User: How can a nanobody grip a helical surface where greasy side chains lie among acidic and basic ones? My target is a HEAT repeat domain-containing protein from Hyphomicrobiales.

Target sequence: MKQAGSAATQVELARRAHVTELFNRAAGQLGDGQLEVRLAAIYVLREIGRDFPDLADPVFELLQAHLRERRSRYEESEPPIDVRAIVETLRMRIAADEPSGEF

Starting nanobody: QVQLVESGGGVVQTGDSLMLSCTVSGHQDSIQVMGWFRQTPRKQREFVAAILADIDLAIYGNSVKGRFTVSRDNAKNMVYLRMNSLKPEDTAVYFCAVMIRIPNDDYLFESYRYWGQGTQVTVSS

Predicted starting complex, target first:
Amino acid sequence: MKQAGSAATQVELARRAHVTELFNRAAGQLGDGQLEVRLAAIYVLREIGRDFPDLADPVFELLQAHLRERRSRYEESEPPIDVRAIVETLRMRIAADEPSGEF
Amino acid sequence: QVQLVESGGGVVQTGDSLMLSCTVSGHQDSIQVMGWFRQTPRKQREFVAAILADIDLAIYGNSVKGRFTVSRDNAKNMVYLRMNSLKPEDTAVYFCAVMIRIPNDDYLFESYRYWGQGTQVTVSS
């Protein structure tokens, strides 16, 4: 068995694999029948996109796609709480990428 | 290359309304977000409002929700910001902005932000 490198490198690889598993699980849970499961998935995806910059675009695209599906089926004057949570997550992503104070 | 040209800024009184316009050219098929930010000398740049292009959804910053409306005209490649019930706290340079998604050489996508030159809005007491 060949050693795969430093302990720090091995920890980072394990962390990346775990985050990918969390992302895939949360993506599947966005369509769950239970509101609580859908909300938890949204908050997990929000944290993944914030903590892992290379996943920020995938999270954004996933939530936008899910919102499009839900919004077209739920044309209400006051959106459901999980739709509102998705919108807030997208807003946070848009606001967070601005350059700090300079052009 | 994306070019953004803002117009509509000026000096108004508390309670007035004002509409900003932005002409967007270049990379229209790659634009994912189009909207507005604002900047004062004492504060970090603040998100104001944006439209998610793929689903035509408006999103607002907390300080302007209910008072400001963002909209677009795709035929004219324009994005607008209607500002109602203006307050002195709304005084800022307002920037039109877009986010685009472009493939890079490593078969990945990168998001880029482009900014206009800014237009001054001043709200007097």
């Amino acid at each position: 068995m060949k050693q795969a490198g430093s302990a720090a490198t091995q920890v980072e690889l394990a962390r990346r694999a775990h985050v990918t598993e969390l992302f895939n699980r949360a993506a599947g849970q966005l369509g769950d029948g239970q509101l609580e499961v859908r909300l938890a998935a949204i908050y997990v995806l929000r944290e993944i996109g914030r903590d892992f910059p290379d996943l920020a675009d995938p999270v954004f695209e996933l939530l936008q796609a899910h919102l499009r599906e839900r919004r077209s089926r739920y044309e209400e004057s006051e959106p459901p709480i999980d739709v509102r949570a998705i919108v807030e997550t997208l807003r946070m992503r848009i606001a967070a990428d601005e350059p700090s104070g300079e052009f | 290359q994306v070019q953004l040209v803002e117009s509509g800024g000026g000096v108004v009184q508390t309670g007035d309304s004002l509409m900003l316009s932005c002409t967007v050219s270049g990379h229209q098929d790659s634009i994912q977000v189009m909207g507005w930010f604002r900047q004062t000398p004492r504060k970090q740049r603040e998100f104001v409002a944006a439209i998610l292009a793929d689903i035509d959804l408006a999103i607002y910053g907390n300080s302007v929700k209910g008072r400001f409306t963002v909209s677009r005209d795709n035929a004219k490649n324009m994005v607008y910001l209607r500002m109602n019930s203006l307050k002195p706290e709304d005084t800022a340079v307002y920037f039109c902005a877009v986010m685009i998604r472009i493939p890079n050489d490593d078969y990945l996508f990168e998001s880029y932000r482009y900014w206009g030159q800014g237009t001054q809005v001043t709200v007097s007491s």

Model: It has to cover the nonpolar atoms while leaving each charge a partner or access to water. The structures and binding outcomes here are computational estimates, and none has been measured. Numbering runs sequentially along each chain, without an antibody scheme.

User: What happens on changing binder glutamine 32 to lysine?

Model: Gln32, in CDR1, hydrogen bonds to target Glu61. Computed binding goes up with the edit. Lysine forms salt bridges with target Asp57 and Glu61 and rests against Phe60, so its positive tip probably suits this acidic patch. This mutant becomes the parent sequence, the running best on which edits are made.

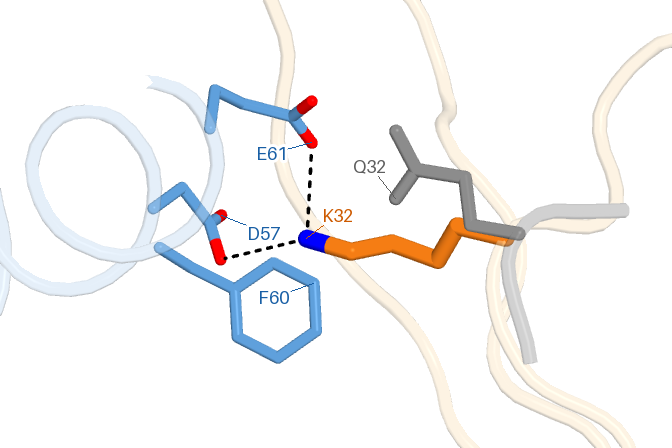
Glutamine 32 to lysine, with the old side chain gray, the new one orange, and target Asp57, Phe60 and Glu61 blue. The close-ups each come from a single predicted structure, whose polar contacts are dashed; the text goes by what most predictions agree on, which may be fewer bonds.

User: What about serine 111 to aspartate?

Model: Ser111, in CDR3, makes side-chain and backbone hydrogen bonds with target Asp57. The predicted effect is negative. Aspartate gains a salt bridge to target Arg93 but sits close to Asp57, where repulsion likely outweighs that gain. Serine stays.

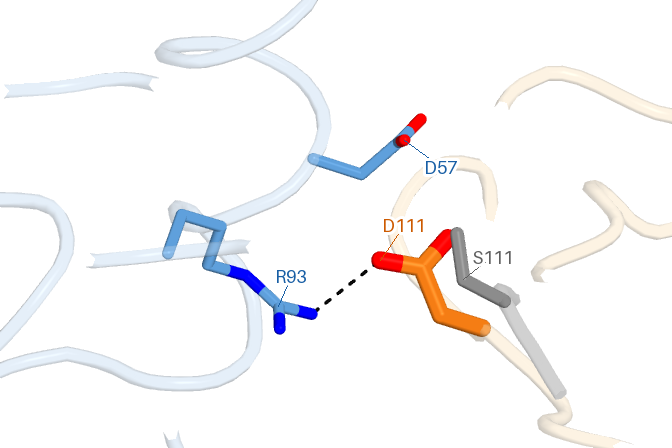
Serine 111 to aspartate, beside target Asp57 and Arg93.

User: And serine 111 to alanine?

Model: This removes the hydroxyl that bonds to target Asp57, and predicted binding is greatly reduced. Alanine has no lasting target contact, and binder Asp54 loses a backbone hydrogen bond to target Arg68. The position may need a polar group, and the edit is dropped.

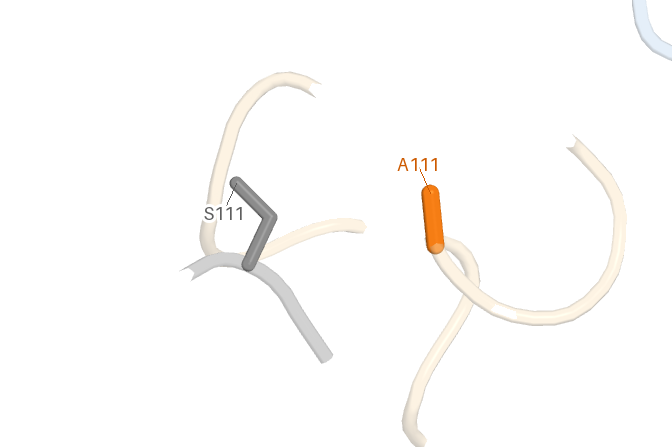
Serine 111 to alanine, with the old binder laid onto the new pose.

User: How does isoleucine 55 to glutamate fare?

Model: Ile55, in CDR2, lies against target Gln64, Leu67 and Arg68, with a backbone hydrogen bond to Arg71. Computed binding goes down sharply, so isoleucine stays. No reliable arrangement of the complex emerges, but a charge is plausibly a poor substitute for hydrocarbon over target Leu67.

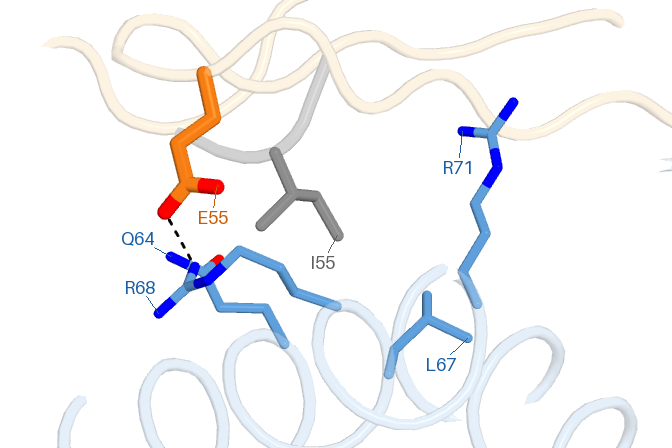
Isoleucine 55 to glutamate, with target Gln64, Leu67, Arg68 and Arg71.

User: What does isoleucine 59 to phenylalanine do?

Model: Ile59, in CDR2, touches target Val87 and Arg91. Predicted binding is essentially unchanged. The ring also reaches target Leu90 and Ile94, but the binder shifts, gaining some contacts while its Phe37 leaves target Ile94 and Ala95. Gains and losses may cancel, and the parent sequence stands.

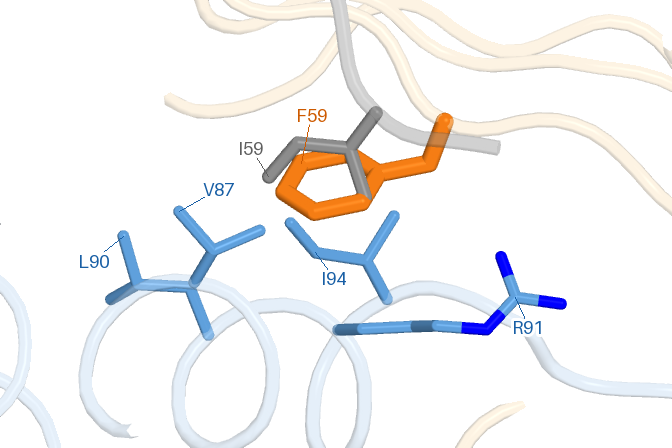
Isoleucine 59 to phenylalanine, with target Val87, Leu90, Arg91 and Ile94.

User: What about arginine 101 to tyrosine?

Model: Arg101, in CDR3, forms a salt bridge with target Glu61. This mutant has reduced predicted binding. Tyrosine touches and hydrogen bonds to target Asp57, while binder Lys32 loses its salt bridge there and binder Ser111 its backbone hydrogen bond. It seems to give up a charge pair and compete with its neighbors, so arginine stays.

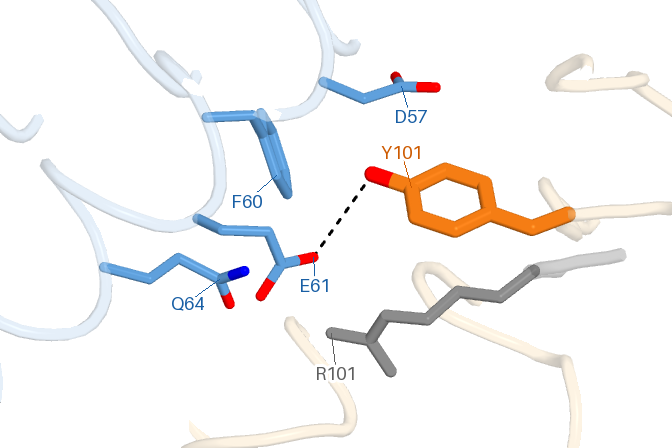
Arginine 101 to tyrosine, near target Asp57, Phe60, Glu61 and Gln64.

User: And leucine 57 to phenylalanine?

Model: Binder Leu57, in CDR2, rests on target Leu67 and Arg71. The predicted effect is positive. Phenylalanine keeps both contacts and reaches target Val87, while binder Leu52 gains contact with target Gln64. The broader ring probably covers this nonpolar surface more fully. It joins Lys32 in the parent sequence.

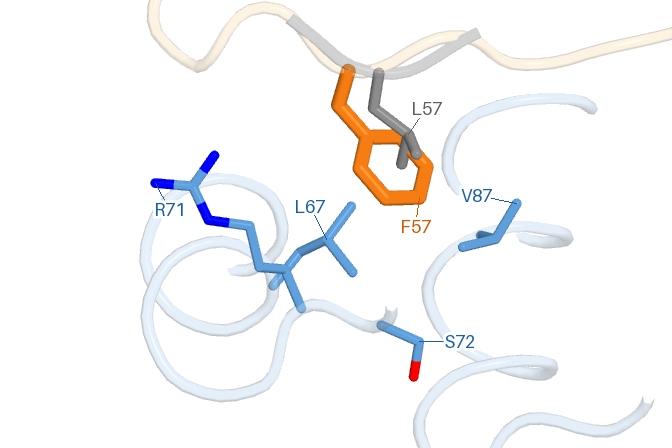
Leucine 57 to phenylalanine, with target Leu67, Arg71, Ser72 and Val87.

User: Suppose phenylalanine 57 to isoleucine comes with arginine 113 to phenylalanine?

Model: Binder Phe57 covers target Leu67, Arg71 and Val87, and Arg113 in CDR3 hydrogen bonds to the backbone of target Ile94. Computed binding goes down steeply. Ile57 misses target Val87, while Phe113 trades the hydrogen bond for contact with target Asp97, Glu98 and Pro99. Either less packing or a lost positive charge near acids could be responsible. Neither edit is kept.

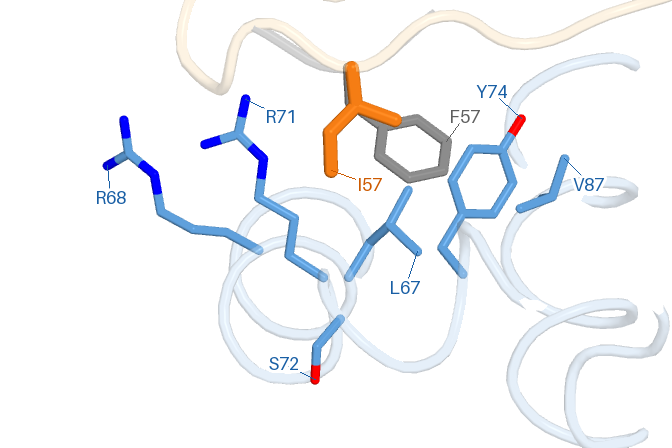
Phenylalanine 57 to isoleucine, with target Leu67, Arg71, Tyr74 and Val87.

User: What happens with serine 111 to isoleucine?

Model: Serine still hydrogen bonds to target Asp57 in the parent sequence. The predicted effect is strongly negative. Isoleucine merely leans on that aspartate, the binder shifts, and its Lys32 loses target Asp57 and Phe60. A nonpolar side chain again seems ill suited beside this carboxylate, so serine remains.

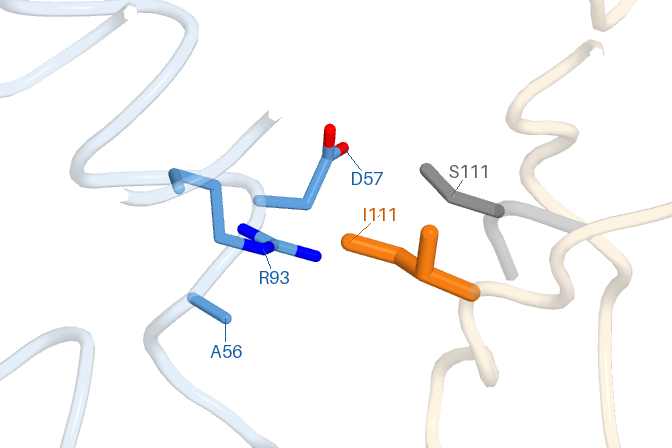
Serine 111 to isoleucine, near target Ala56, Asp57 and Arg93.

User: What about leucine 52 to tyrosine with aspartate 54 to lysine?

Model: Both are in CDR2. Leu52 touches target Phe60 and Gln64, while binder Asp54 hydrogen bonds to that glutamine and lies near the like charge of target Glu61. Predicted binding is much reduced, and the pair is discarded. The mutant cannot be placed with confidence. Crowding by tyrosine or loss of the hydrogen bond might contribute, but their effects cannot be separated.

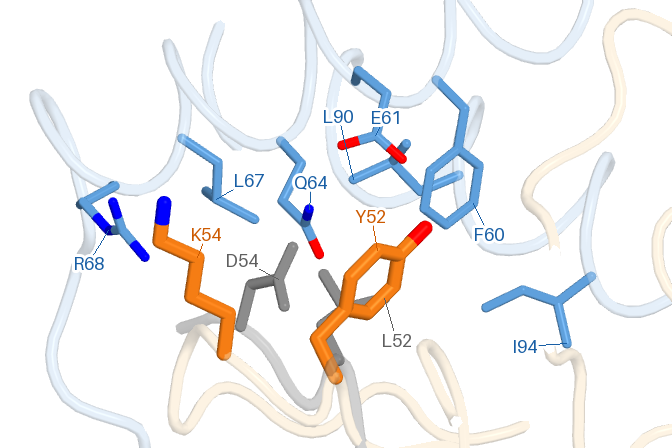
Leucine 52 to tyrosine and aspartate 54 to lysine, laid onto the earlier pose near target Phe60, Glu61, Gln64 and Arg68.

User: And leucine 52 to proline with serine 111 to phenylalanine?

Model: The leucine contacts target Phe60 and Gln64, and the serine bonds to target Asp57. Computed binding goes far down, with no dependable pose to inspect. Proline could distort CDR2, and phenylalanine puts nonpolar bulk at a polar position, but neither can be singled out. The parent sequence stands.

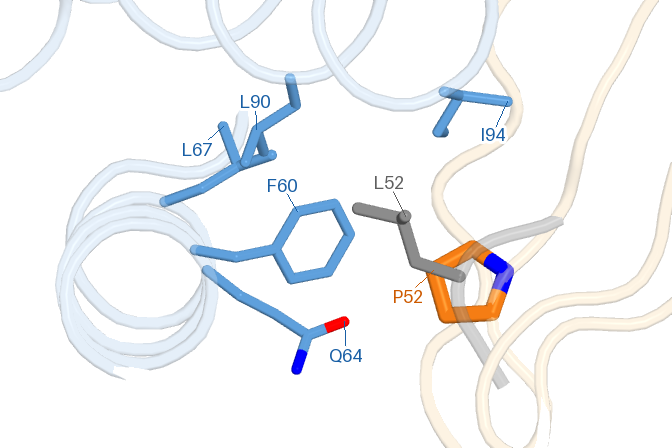
Leucine 52 to proline, laid onto the earlier pose near target Phe60, Gln64 and Leu67.

User: What does alanine 58 to lysine do?

Model: Ala58, in CDR2, has no persistent contact with the target. The predicted effect is large and negative, so alanine stays. Lysine finds no steady partner either, and the binder shifts. The contacts do not explain this result.

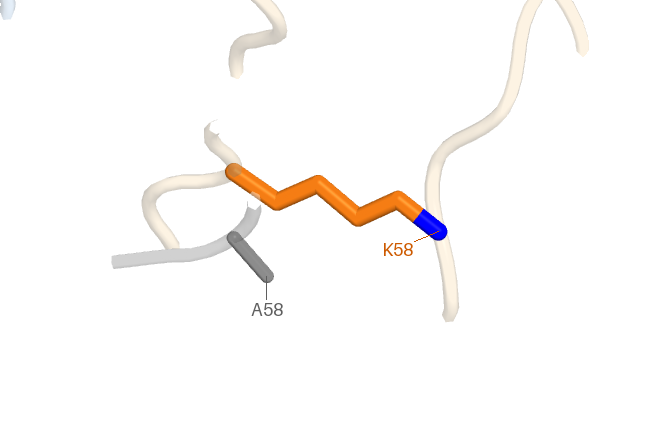
Alanine 58 to lysine, with no target residue near enough to draw.

User: How about isoleucine 55 to alanine?

Model: The isoleucine packs against target Gln64, Leu67 and Arg68. Predicted binding is severely reduced, and the binder's placement becomes uncertain. Taken with the glutamate mutant, this suggests a need for a sizeable nonpolar side chain. Ile55 is retained.

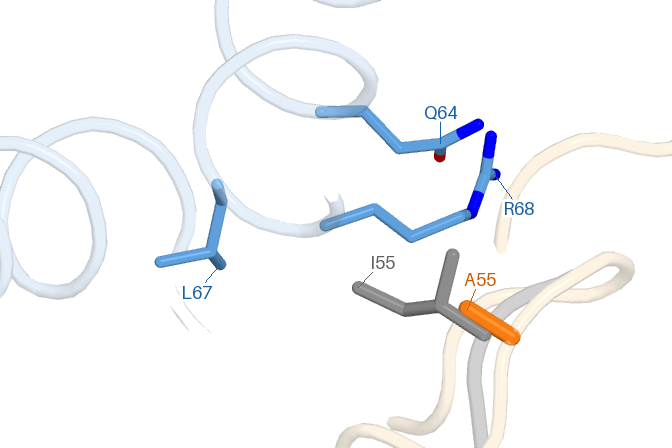
Isoleucine 55 to alanine, with target Gln64, Leu67 and Arg68.

User: And leucine 52 to glycine?

Model: This strips away the side chain touching target Phe60 and Gln64. Computed binding goes down heavily, and no trustworthy pose results. Because the edit comes alone, it points to Leu52 itself, perhaps for packing or for keeping CDR2 in shape. Leucine stays.

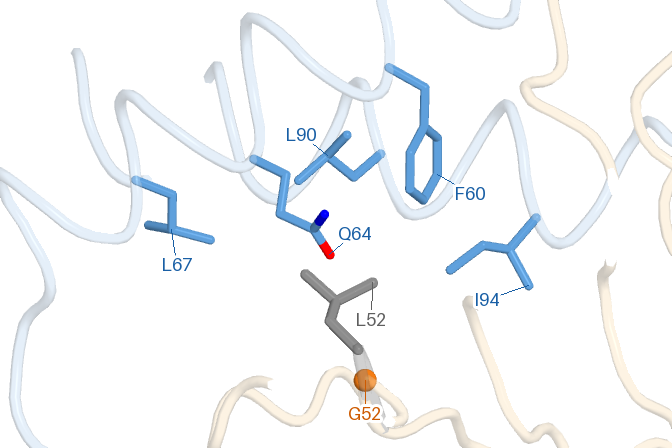
Leucine 52 to glycine, laid onto the earlier pose near target Phe60, Gln64 and Leu67.

User: What about serine 111 to asparagine?

Model: The edit again replaces a hydrogen-bond partner of target Asp57. Predicted binding is about the same, and the parent sequence keeps serine. Asparagine only grazes target Asp57 and Pro99, so being compact, polar and uncharged may matter more here than serine's particular hydrogen bonds.

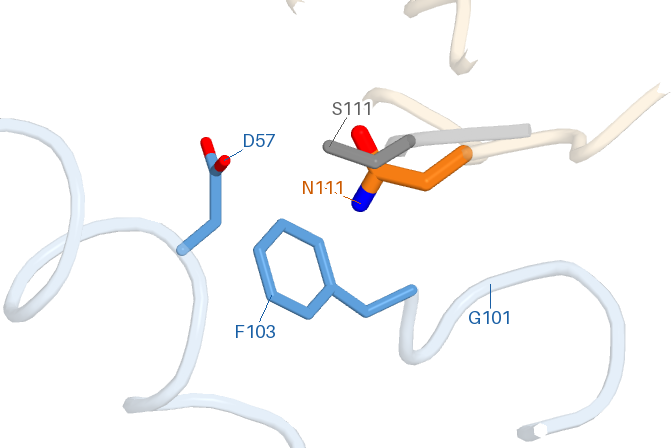
Serine 111 to asparagine, near target Asp57, Gly101 and Phe103.

User: How does phenylalanine 109 to tyrosine fare with tyrosine 112 to lysine?

Model: In CDR3, Phe109 just brushes target Asp57, and Tyr112 has no stable target contact. Predicted binding is improved, and both edits enter the parent sequence. Tyr109 lies against target Asp57 and Glu61 and hydrogen bonds to the latter, while Lys112 finds no steady partner. The new hydroxyl is a plausible cause, but lysine's charge could also help, and neither edit is tested alone.

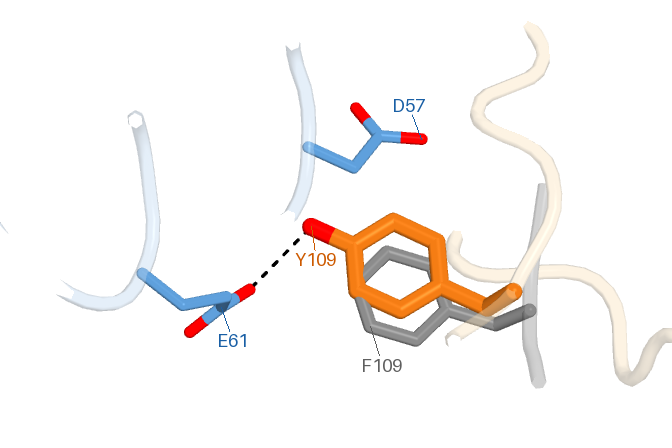
Phenylalanine 109 to tyrosine, beside target Asp57 and Glu61.

User: And isoleucine 59 to tryptophan?

Model: Binder Ile59 sits against target Val87 and Arg91. The predicted effect is strongly negative, so the edit is dropped. The pose is too uncertain to read, but since phenylalanine is tolerated in an earlier parent sequence, tryptophan may exceed the available room.

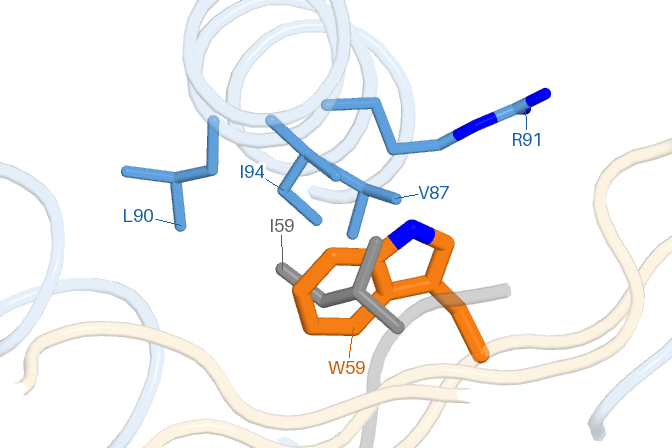
Isoleucine 59 to tryptophan, with target Val87, Leu90, Arg91 and Ile94.

User: Which design comes out best overall?

Model: It combines glutamine 32 to lysine, leucine 57 to phenylalanine, phenylalanine 109 to tyrosine and tyrosine 112 to lysine. Predicted binding is greatly improved over the start, and the interface is modelled with confidence.

Final nanobody: QVQLVESGGGVVQTGDSLMLSCTVSGHQDSIKVMGWFRQTPRKQREFVAAILADIDFAIYGNSVKGRFTVSRDNAKNMVYLRMNSLKPEDTAVYFCAVMIRIPNDDYLYESKRYWGQGTQVTVSS

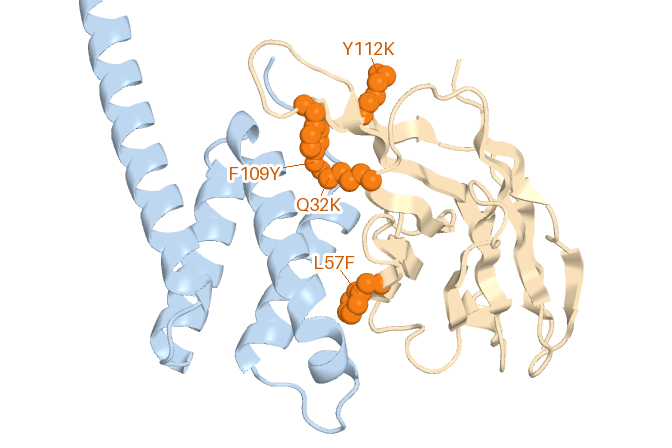
The final complex, with the target pale blue, the binder pale orange and the changed side chains as orange spheres.

User: So what does this target want from a binder?

Model: The predictions favor nonpolar cover along the target's helices. Binder Leu52 and Ile55 supply aliphatic bulk over target Phe60, Gln64 and Leu67. An aromatic ring at binder position 57 spans target Leu67, Arg71, Tyr74 and Val87, with a moderately sized hydrophobe at 59 alongside. Binder Val33, Phe37 and Phe47 surround target Ile94, though no edit tests them.

Around target Asp57 and Glu61, they favor positive and hydrogen-bonding partners: Lys32, Arg101, a compact neutral polar residue at 111, and possibly Tyr109. Binder Asp54 bonds to target Gln64, and binder Arg113 pairs with target Glu98, but neither is edited alone.

They argue against shrinking binder Leu52 or Ile55, and against glutamate at 55, lysine at 58, tryptophan at 59, tyrosine at 101, and acidic or nonpolar side chains at 111.